The site on this gammaproteobacterial DUF1330 domain-containing protein posed a problem of mixed chemistry. Its helices, strands and loops placed aromatic and aliphatic side chains beside charged and hydroxyl-bearing ones, so a binder had to cover nonpolar surface while leaving polar groups either paired or solvated.

Target sequence: MNKKGYLLAELTITDPSVFYEDYMTKVKPILKKFEAKFLVATDSPEVIEGERVVPRVIFLEFSSVEKAREFYYSPEYEDIIDFRFKSSSAHLYILDGLPG

The binder was a 124-residue nanobody with the starting sequence: QVQLVESGGGLVQAGGSLRLSCAASGFTFSSIMSGWYRQAPGKQRELVAAISSGGIAVYGDSVKGRFTISRGNAKNTVYLQMNSLSVEDTAVYYCARVERDPGDDWEEDFKVYWGQGTQVTVSS

Modelled complex:
Amino acid sequence: MNKKGYLLAELTITDPSVFYEDYMTKVKPILKKFEAKFLVATDSPEVIEGERVVPRVIFLEFSSVEKAREFYYSPEYEDIIDFRFKSSSAHLYILDGLPG
Amino acid sequence: QVQLVESGGGLVQAGGSLRLSCAASGFTFSSIMSGWYRQAPGKQRELVAAISSGGIAVYGDSVKGRFTISRGNAKNTVYLQMNSLSVEDTAVYYCARVERDPGDDWEEDFKVYWGQGTQVTVSS
């Protein structure tokens, strides 16, 4: 099976100090454990169409959609996810990739 | 060394206005977000307003509609316009600057820098 899994997040950061000092510091080693690859990480996406304001976009690749779910529902991530909830709002998707 | 210098604080009557400024110097990297926090005696520091490098602003619930954060394009200065002040706005106001060290991959460190604070006192 050659299909990758993806996690796409559109984030509005509502408390930068908690988001960057507490959340990002803790999530980076977890992402590394699950072998996530950043395809996109931008603080200034260019909005071409639509009225939704999207201040930050994160696009991650995992070896499979199952691996992406394993990351999201892992005990390690569960322990720290509240730092993200307290410091941002998000539209977050786990996506099954096409065969390639 | 990054230094943040707040100015514009002081004593003001309830219903009045103040404009805070935060000037950044000594930075090596552009900010990705800047903001204002406040701390009243006996309370935890709380977010007042933050603005991203792309100009997107967010506000604490208690200040929405009364406070406006903005940034000077060429000066690396962040402003907080505070209108309709009340006694509950009395606090030390701190500016904060977030930098990301640019590099070849996603594993760059983030750093939050803080100013020394400026007192805002609202009298009834």

All structures and effects on binding were computed predictions, not measurements. A script chose the changes, and each variant was compared with its parent, the best design up to that point. Residues were numbered sequentially along each chain, not by an antibody scheme.

The first variant was I56L + V112G. Binder Ile56, in CDR2, lay against target Val53 and Pro55, and binder Val112, in CDR3, against target Ser17 and Glu21. The complex was predicted to be about as tight as the parent's. Leu56 kept only the Pro55 contact, and Gly112 merely grazed Glu21, suggesting that the lost packing contributed little.

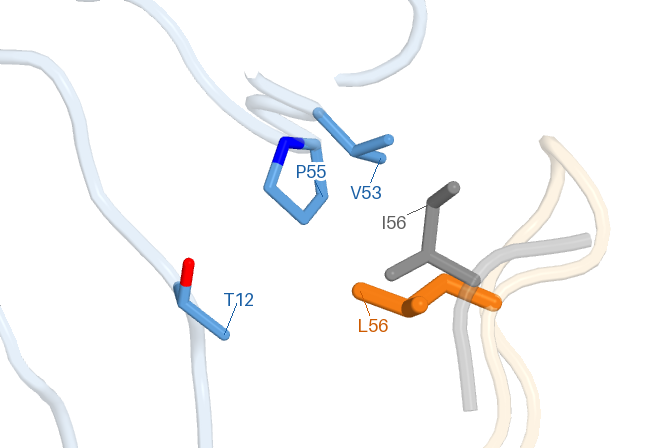
The I56L change, with the old side chain in gray, the new one in orange and target Thr12, Val53 and Pro55 in blue. Only one of the repeated predictions is pictured each time, with dashes for its possible hydrogen bonds; only those that persist from model to model count as bonds in the text.

E107D shortened a CDR3 glutamate that rested against target Lys28 and hydrogen-bonded to it through the binder backbone. Computationally, this variant bound comparably to the parent. Asp107 formed a salt bridge with Lys28, and binder Val58 gained contact with target Thr12. One way of engaging the lysine apparently substituted for another.

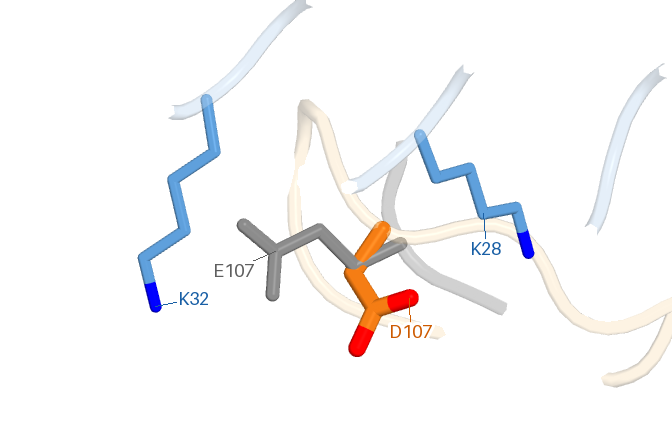
The E107D change with target Lys28 and Lys32.

I56L + V98L altered the CDR2 contact with target Val53 and Pro55 and enlarged a CDR3 valine that sat against target Tyr20. The variant was predicted to bind less tightly than the parent. It could not be placed reliably on the target, so no contacts explained the loss. Since I56L had been tolerated in another pairing, crowding by Leu98 was the likelier cause, although that change was not tested alone.

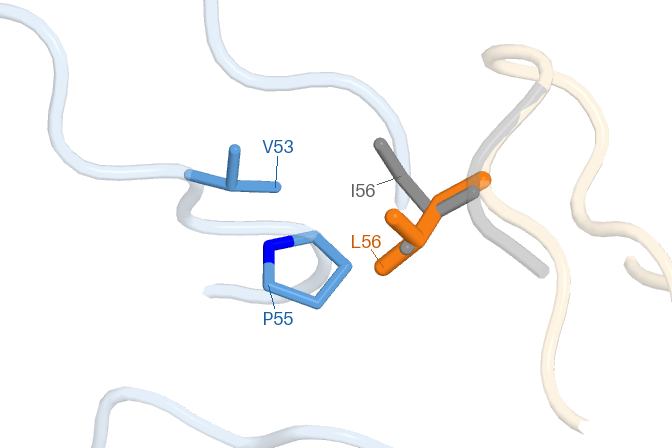
The I56L change with target Val53 and Pro55.

M33L placed a branched side chain in CDR1, where methionine had touched target Ile13 and Pro16. The modelled complex was likely no different in strength from the parent's. Leu33 retained only Ile13. Binder Ile56 and Val58 gained contacts with target Val54 and Thr12, respectively, while binder Asp109 lost its salt bridge to target Lys28. These gains and losses may have cancelled.

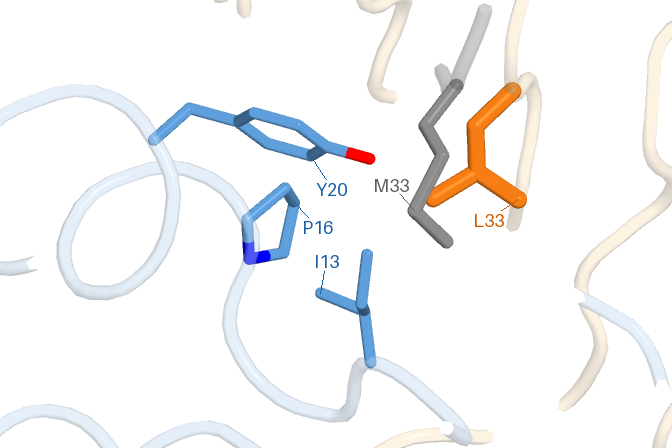
The M33L change with target Ile13, Pro16 and Tyr20.

S53Y + W106E replaced a CDR2 serine that brushed target Asp43 and a CDR3 tryptophan that leaned on target Lys28 and Phe38. In the calculations, the variant bound much as the parent did. Neither new residue held a consistent contact, and binder Arg100 no longer sat near the like charge of target Arg56. Either the tryptophan contributed little or reduced repulsion offset its removal.

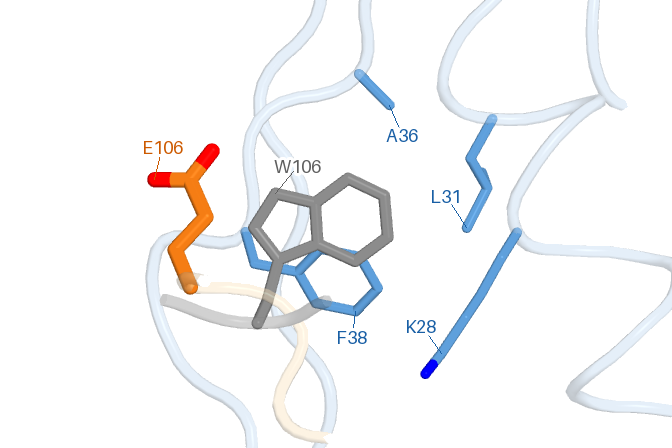
The W106E change with target Lys28, Leu31, Ala36 and Phe38.

W106D, made alone, took the same indole ring away from target Lys28 and Phe38. This variant was expected to bind about as tightly as the parent. Asp106 found no lasting partner, but binder Glu108 formed a salt bridge with target Arg56. The ring thus seemed dispensable in this parent, perhaps because the loop could make alternative contacts.

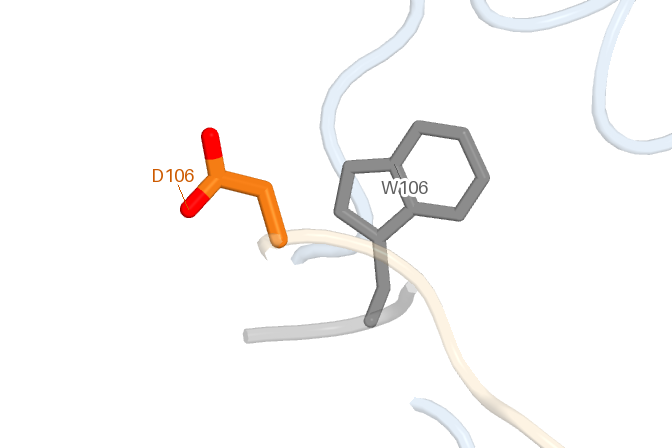
The W106D change, with the old binder superimposed on the new pose and no target residue near enough to draw.

W106V + F110Y paired a smaller replacement for that tryptophan with a hydroxyl on binder Phe110, a CDR3 residue lying against target Tyr20 and Met24. The predicted complex was about as stable as the parent's. Val106 did not engage the target, whereas Tyr110 preserved the ring contacts and hydrogen-bonded to target Arg56. Binder Val58 and Val98 also reached target Thr12 and Pro16, respectively. Retaining an aromatic ring probably helped position 110 tolerate the change.

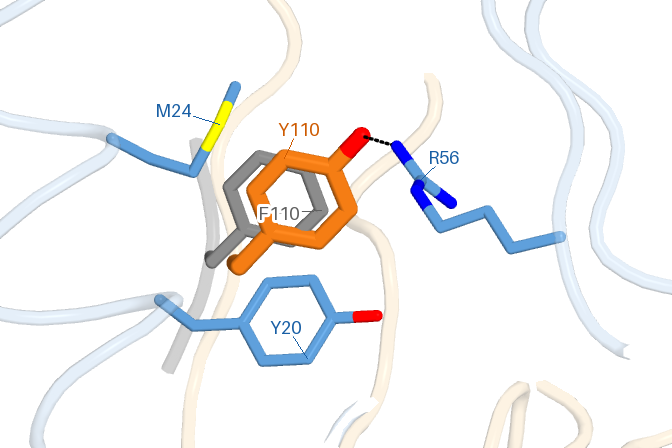
The F110Y change with target Tyr20, Met24 and Arg56.

S53N introduced an amide in CDR2, where the serine made only glancing contact with target Asp43. Computed binding was comparable to the parent's. Asn53 had no persistent partner, consistent with a peripheral position where there had been little to lose.

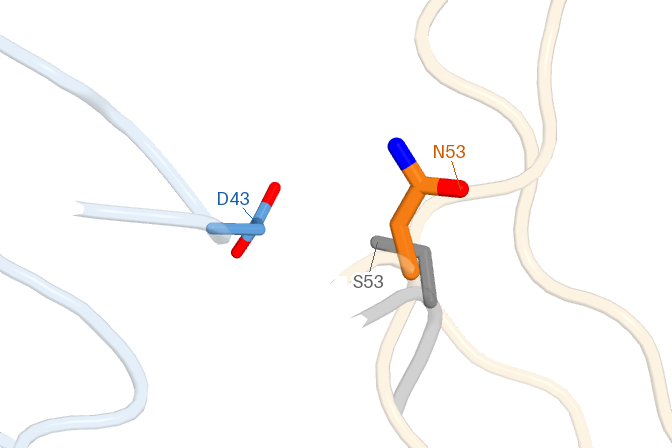
The S53N change with target Asp43.

A50V + E107F enlarged a CDR2 alanine that sat against target Pro16 and replaced the CDR3 glutamate beside target Lys28. The variant was predicted to bind about as tightly as the parent. Phe107 spread across target Met24, Lys28, Leu31 and Phe38, but Val50 left Pro16 and only skimmed target Ile13. Binder Ile32 lost target Tyr20, and binder Arg100 moved clear of target Arg56. New hydrophobic contact may have been balanced by poorer fit elsewhere.

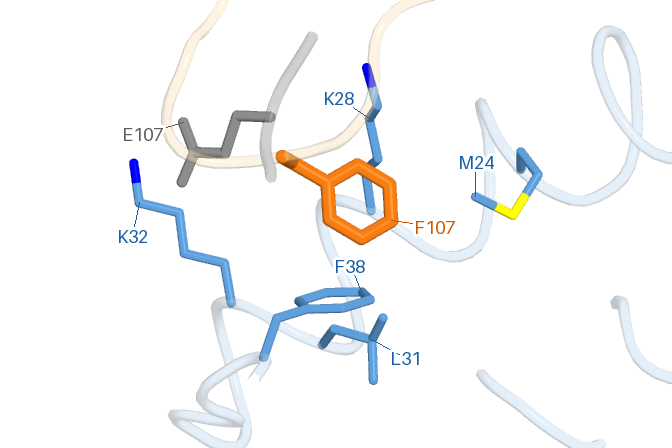
The E107F change with target Met24, Lys28, Leu31, Lys32 and Phe38.

E108S removed the charge from a CDR3 residue whose backbone hydrogen-bonded to target Lys28. The complex was modelled as neither tighter nor looser than the parent's. Ser108 stayed only marginally in touch with the lysine, suggesting that neither the bond nor the carboxylate was essential here.

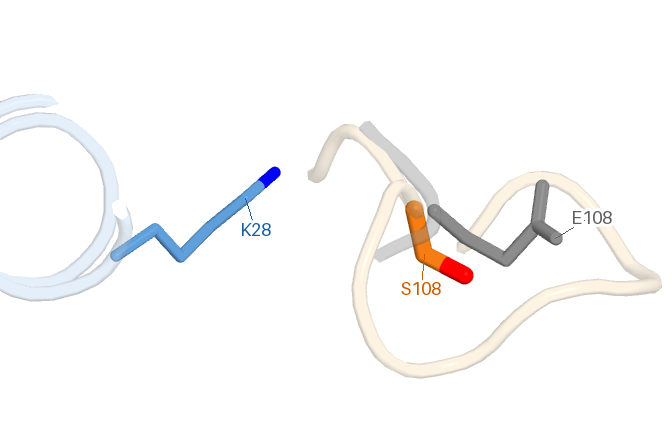
The E108S change with target Lys28.

V58N, still made on the starting sequence, put a polar side chain in CDR2 where valine had scarcely reached target Thr12, Ile13 and Thr14. Computationally, it bound more favorably than the parent and was carried forward. Asn58 settled against Thr14 and hydrogen-bonded to its backbone. The amide probably satisfied a main-chain group at the end of the target strand, which a valine side chain could not do.

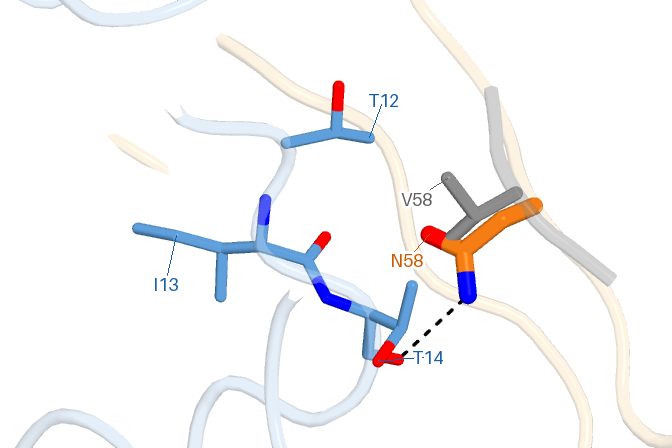
The V58N change with target Thr12, Ile13 and Thr14.

N58T exchanged that asparagine, with its hydrogen bond and packing at target Thr14, for threonine. The resulting complex was predicted to be tighter, and the variant became the parent. Thr58 kept both interactions, and binder Glu107 gained contact with target Phe38. The local contacts did not explain the gain, although the branched, less flexible threonine may have presented its polar group at a lower entropic cost.

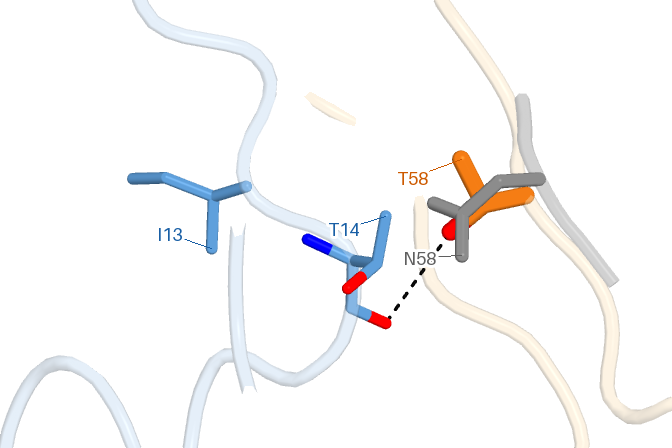
The N58T change with target Ile13 and Thr14.

D109R reversed the charge of a CDR3 aspartate that formed a salt bridge with target Lys28. The variant was expected to bind less tightly than the parent. Arg109 made no stable contact, and the binder shifted. Its framework Tyr37 lost hydrogen bonds to target Asp15 and the Ser17 backbone and moved onto target Pro16, while binder Leu47 and Ile56 met target Thr14 and Val54, respectively. Because M33L had lost the same salt bridge without penalty, the added positive charge or the shift probably contributed.

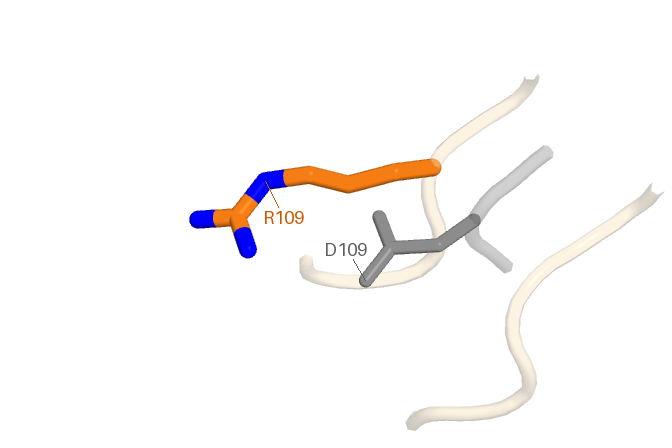
The D109R change, with the old binder superimposed on the new pose and no target residue near enough to draw.

V112H placed an imidazole in CDR3 where the parent's valine touched target Glu21. Its computed binding was less favorable than the parent's. His112 contacted target Tyr20 as well as Glu21, and binder Met33, Trp106 and Glu108 gained packing. However, binder Ser53 and Thr58 lost hydrogen bonds to the backbone of target Asp43 and Thr14, respectively, and binder Glu107 left target Phe38. With glycine tolerated here in an earlier pairing, added bulk seemed to have disturbed the seating of CDR2.

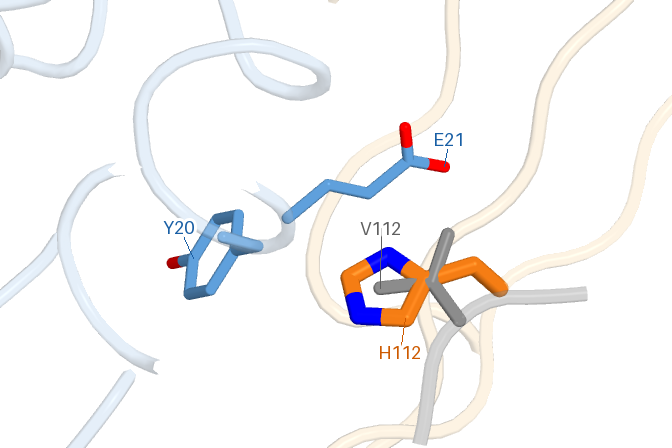
The V112H change with target Tyr20 and Glu21.

D101L + G103S changed two CDR3 residues that had no regular contact with the target. The complex was predicted to be tighter than the parent's, and both changes were carried forward. Neither new residue engaged the target, but binder Trp106 gained contacts with target Lys37 and Leu39, while binder Glu107 lost target Phe38. The effect was presumably indirect, through the shape, flexibility or charge of the loop, and could not be assigned to either change alone.

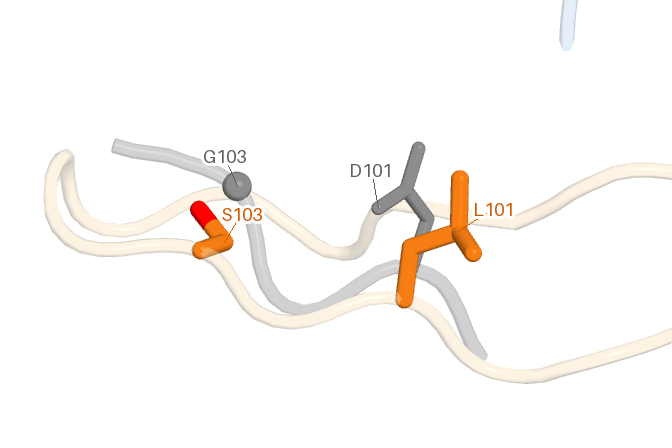
The D101L + G103S changes, with no target residue near enough to draw.

T58L + V98L put leucines in place of the CDR2 threonine against target Thr14 and the CDR3 valine against target Tyr20. This variant was predicted to bind far less tightly than the parent. Both leucines kept those partners, but binder Ile32, Met33 and Tyr37 lost packing with target Tyr20, Ile13 and Asp15, respectively. The longer side chains may have propped the surfaces apart. Both variants containing V98L had fared worse, although neither isolated it.

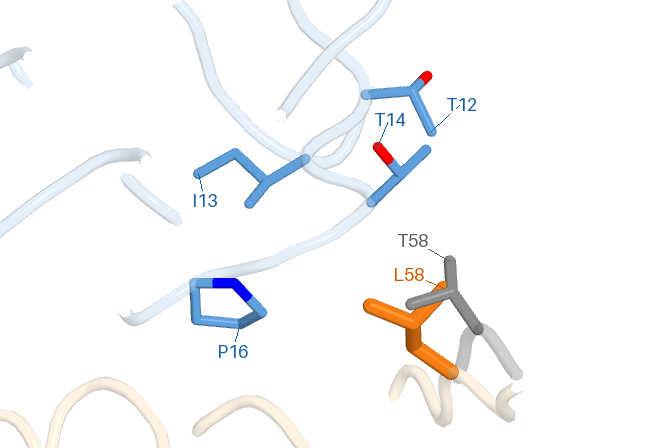
The T58L change with target Thr12, Ile13, Thr14 and Pro16.

S52T added a methyl group to a CDR2 serine with no consistent target partner. In the calculations, it bound comparably to the parent, which was retained. Thr52 also stayed out of contact. Binder Tyr37 lost its packing against target Asp15, and binder Ser53 its hydrogen bond to the target Asp43 backbone, suggesting that neither was decisive.

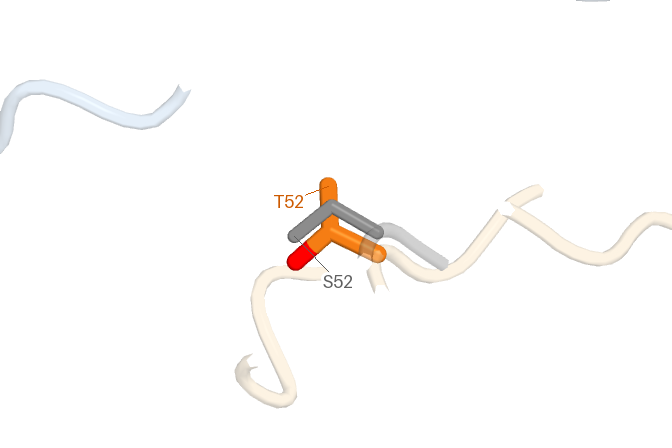
The S52T change, with no target residue near enough to draw.

D109Y + F110L replaced adjacent CDR3 residues, the aspartate paired with target Lys28 and the phenylalanine nestled among target Tyr20, Met24, Thr25 and Lys28. The complex was predicted to be far looser than the parent's. No reliable binding geometry emerged, so new contacts could not be assessed. Removing both the charge pair and the ring plausibly loosened the loop's hold on the target helix, but their shares were not separable.

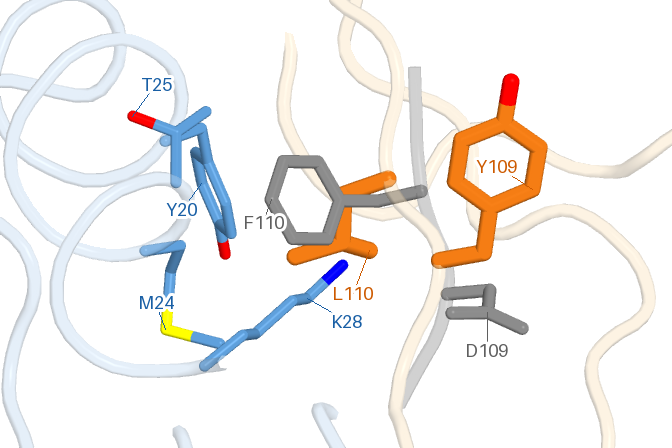
The D109Y + F110L changes with target Tyr20, Met24, Thr25 and Lys28.

The best design overall carried V58T + D101L + G103S relative to the start. It was predicted to bind far better than the starting design, with a confidently modelled interface.

Final sequence: QVQLVESGGGLVQAGGSLRLSCAASGFTFSSIMSGWYRQAPGKQRELVAAISSGGIATYGDSVKGRFTISRGNAKNTVYLQMNSLSVEDTAVYYCARVERLPSDDWEEDFKVYWGQGTQVTVSS

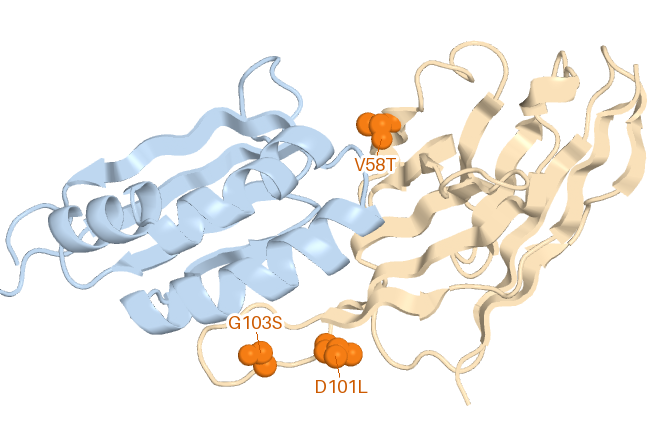
The whole final complex, with the target in pale blue, the binder in pale orange and side chains that differ from the start as orange spheres.

Taken together, the predictions favored a close-fitting nonpolar center with polar partners around it. Binder Ile32 and Val98 covered target Tyr20, binder Met33 and Ala50 covered target Pro16, and an aromatic ring at binder position 110, either phenylalanine or tyrosine, lay against target Tyr20 and Met24. Around these, binder Glu107 and Asp109 paired with target Lys28. Binder Tyr37, Arg100 and Trp114 made polar contacts with target Asp15, Asp43 and Glu21, respectively, although their importance was untested.

The clearest predicted preference was for a small polar residue at binder position 58, facing target Thr14, with threonine ahead of asparagine and both ahead of valine. Binder Leu101 and Ser103 were favored as a pair, while positions 52, 53 and 106 to 108 tolerated the changes tried. The predictions argued against arginine at 109, histidine at 112, the joint loss of Asp109 and Phe110, and leucine at 98 in combination with leucine at 56 or 58.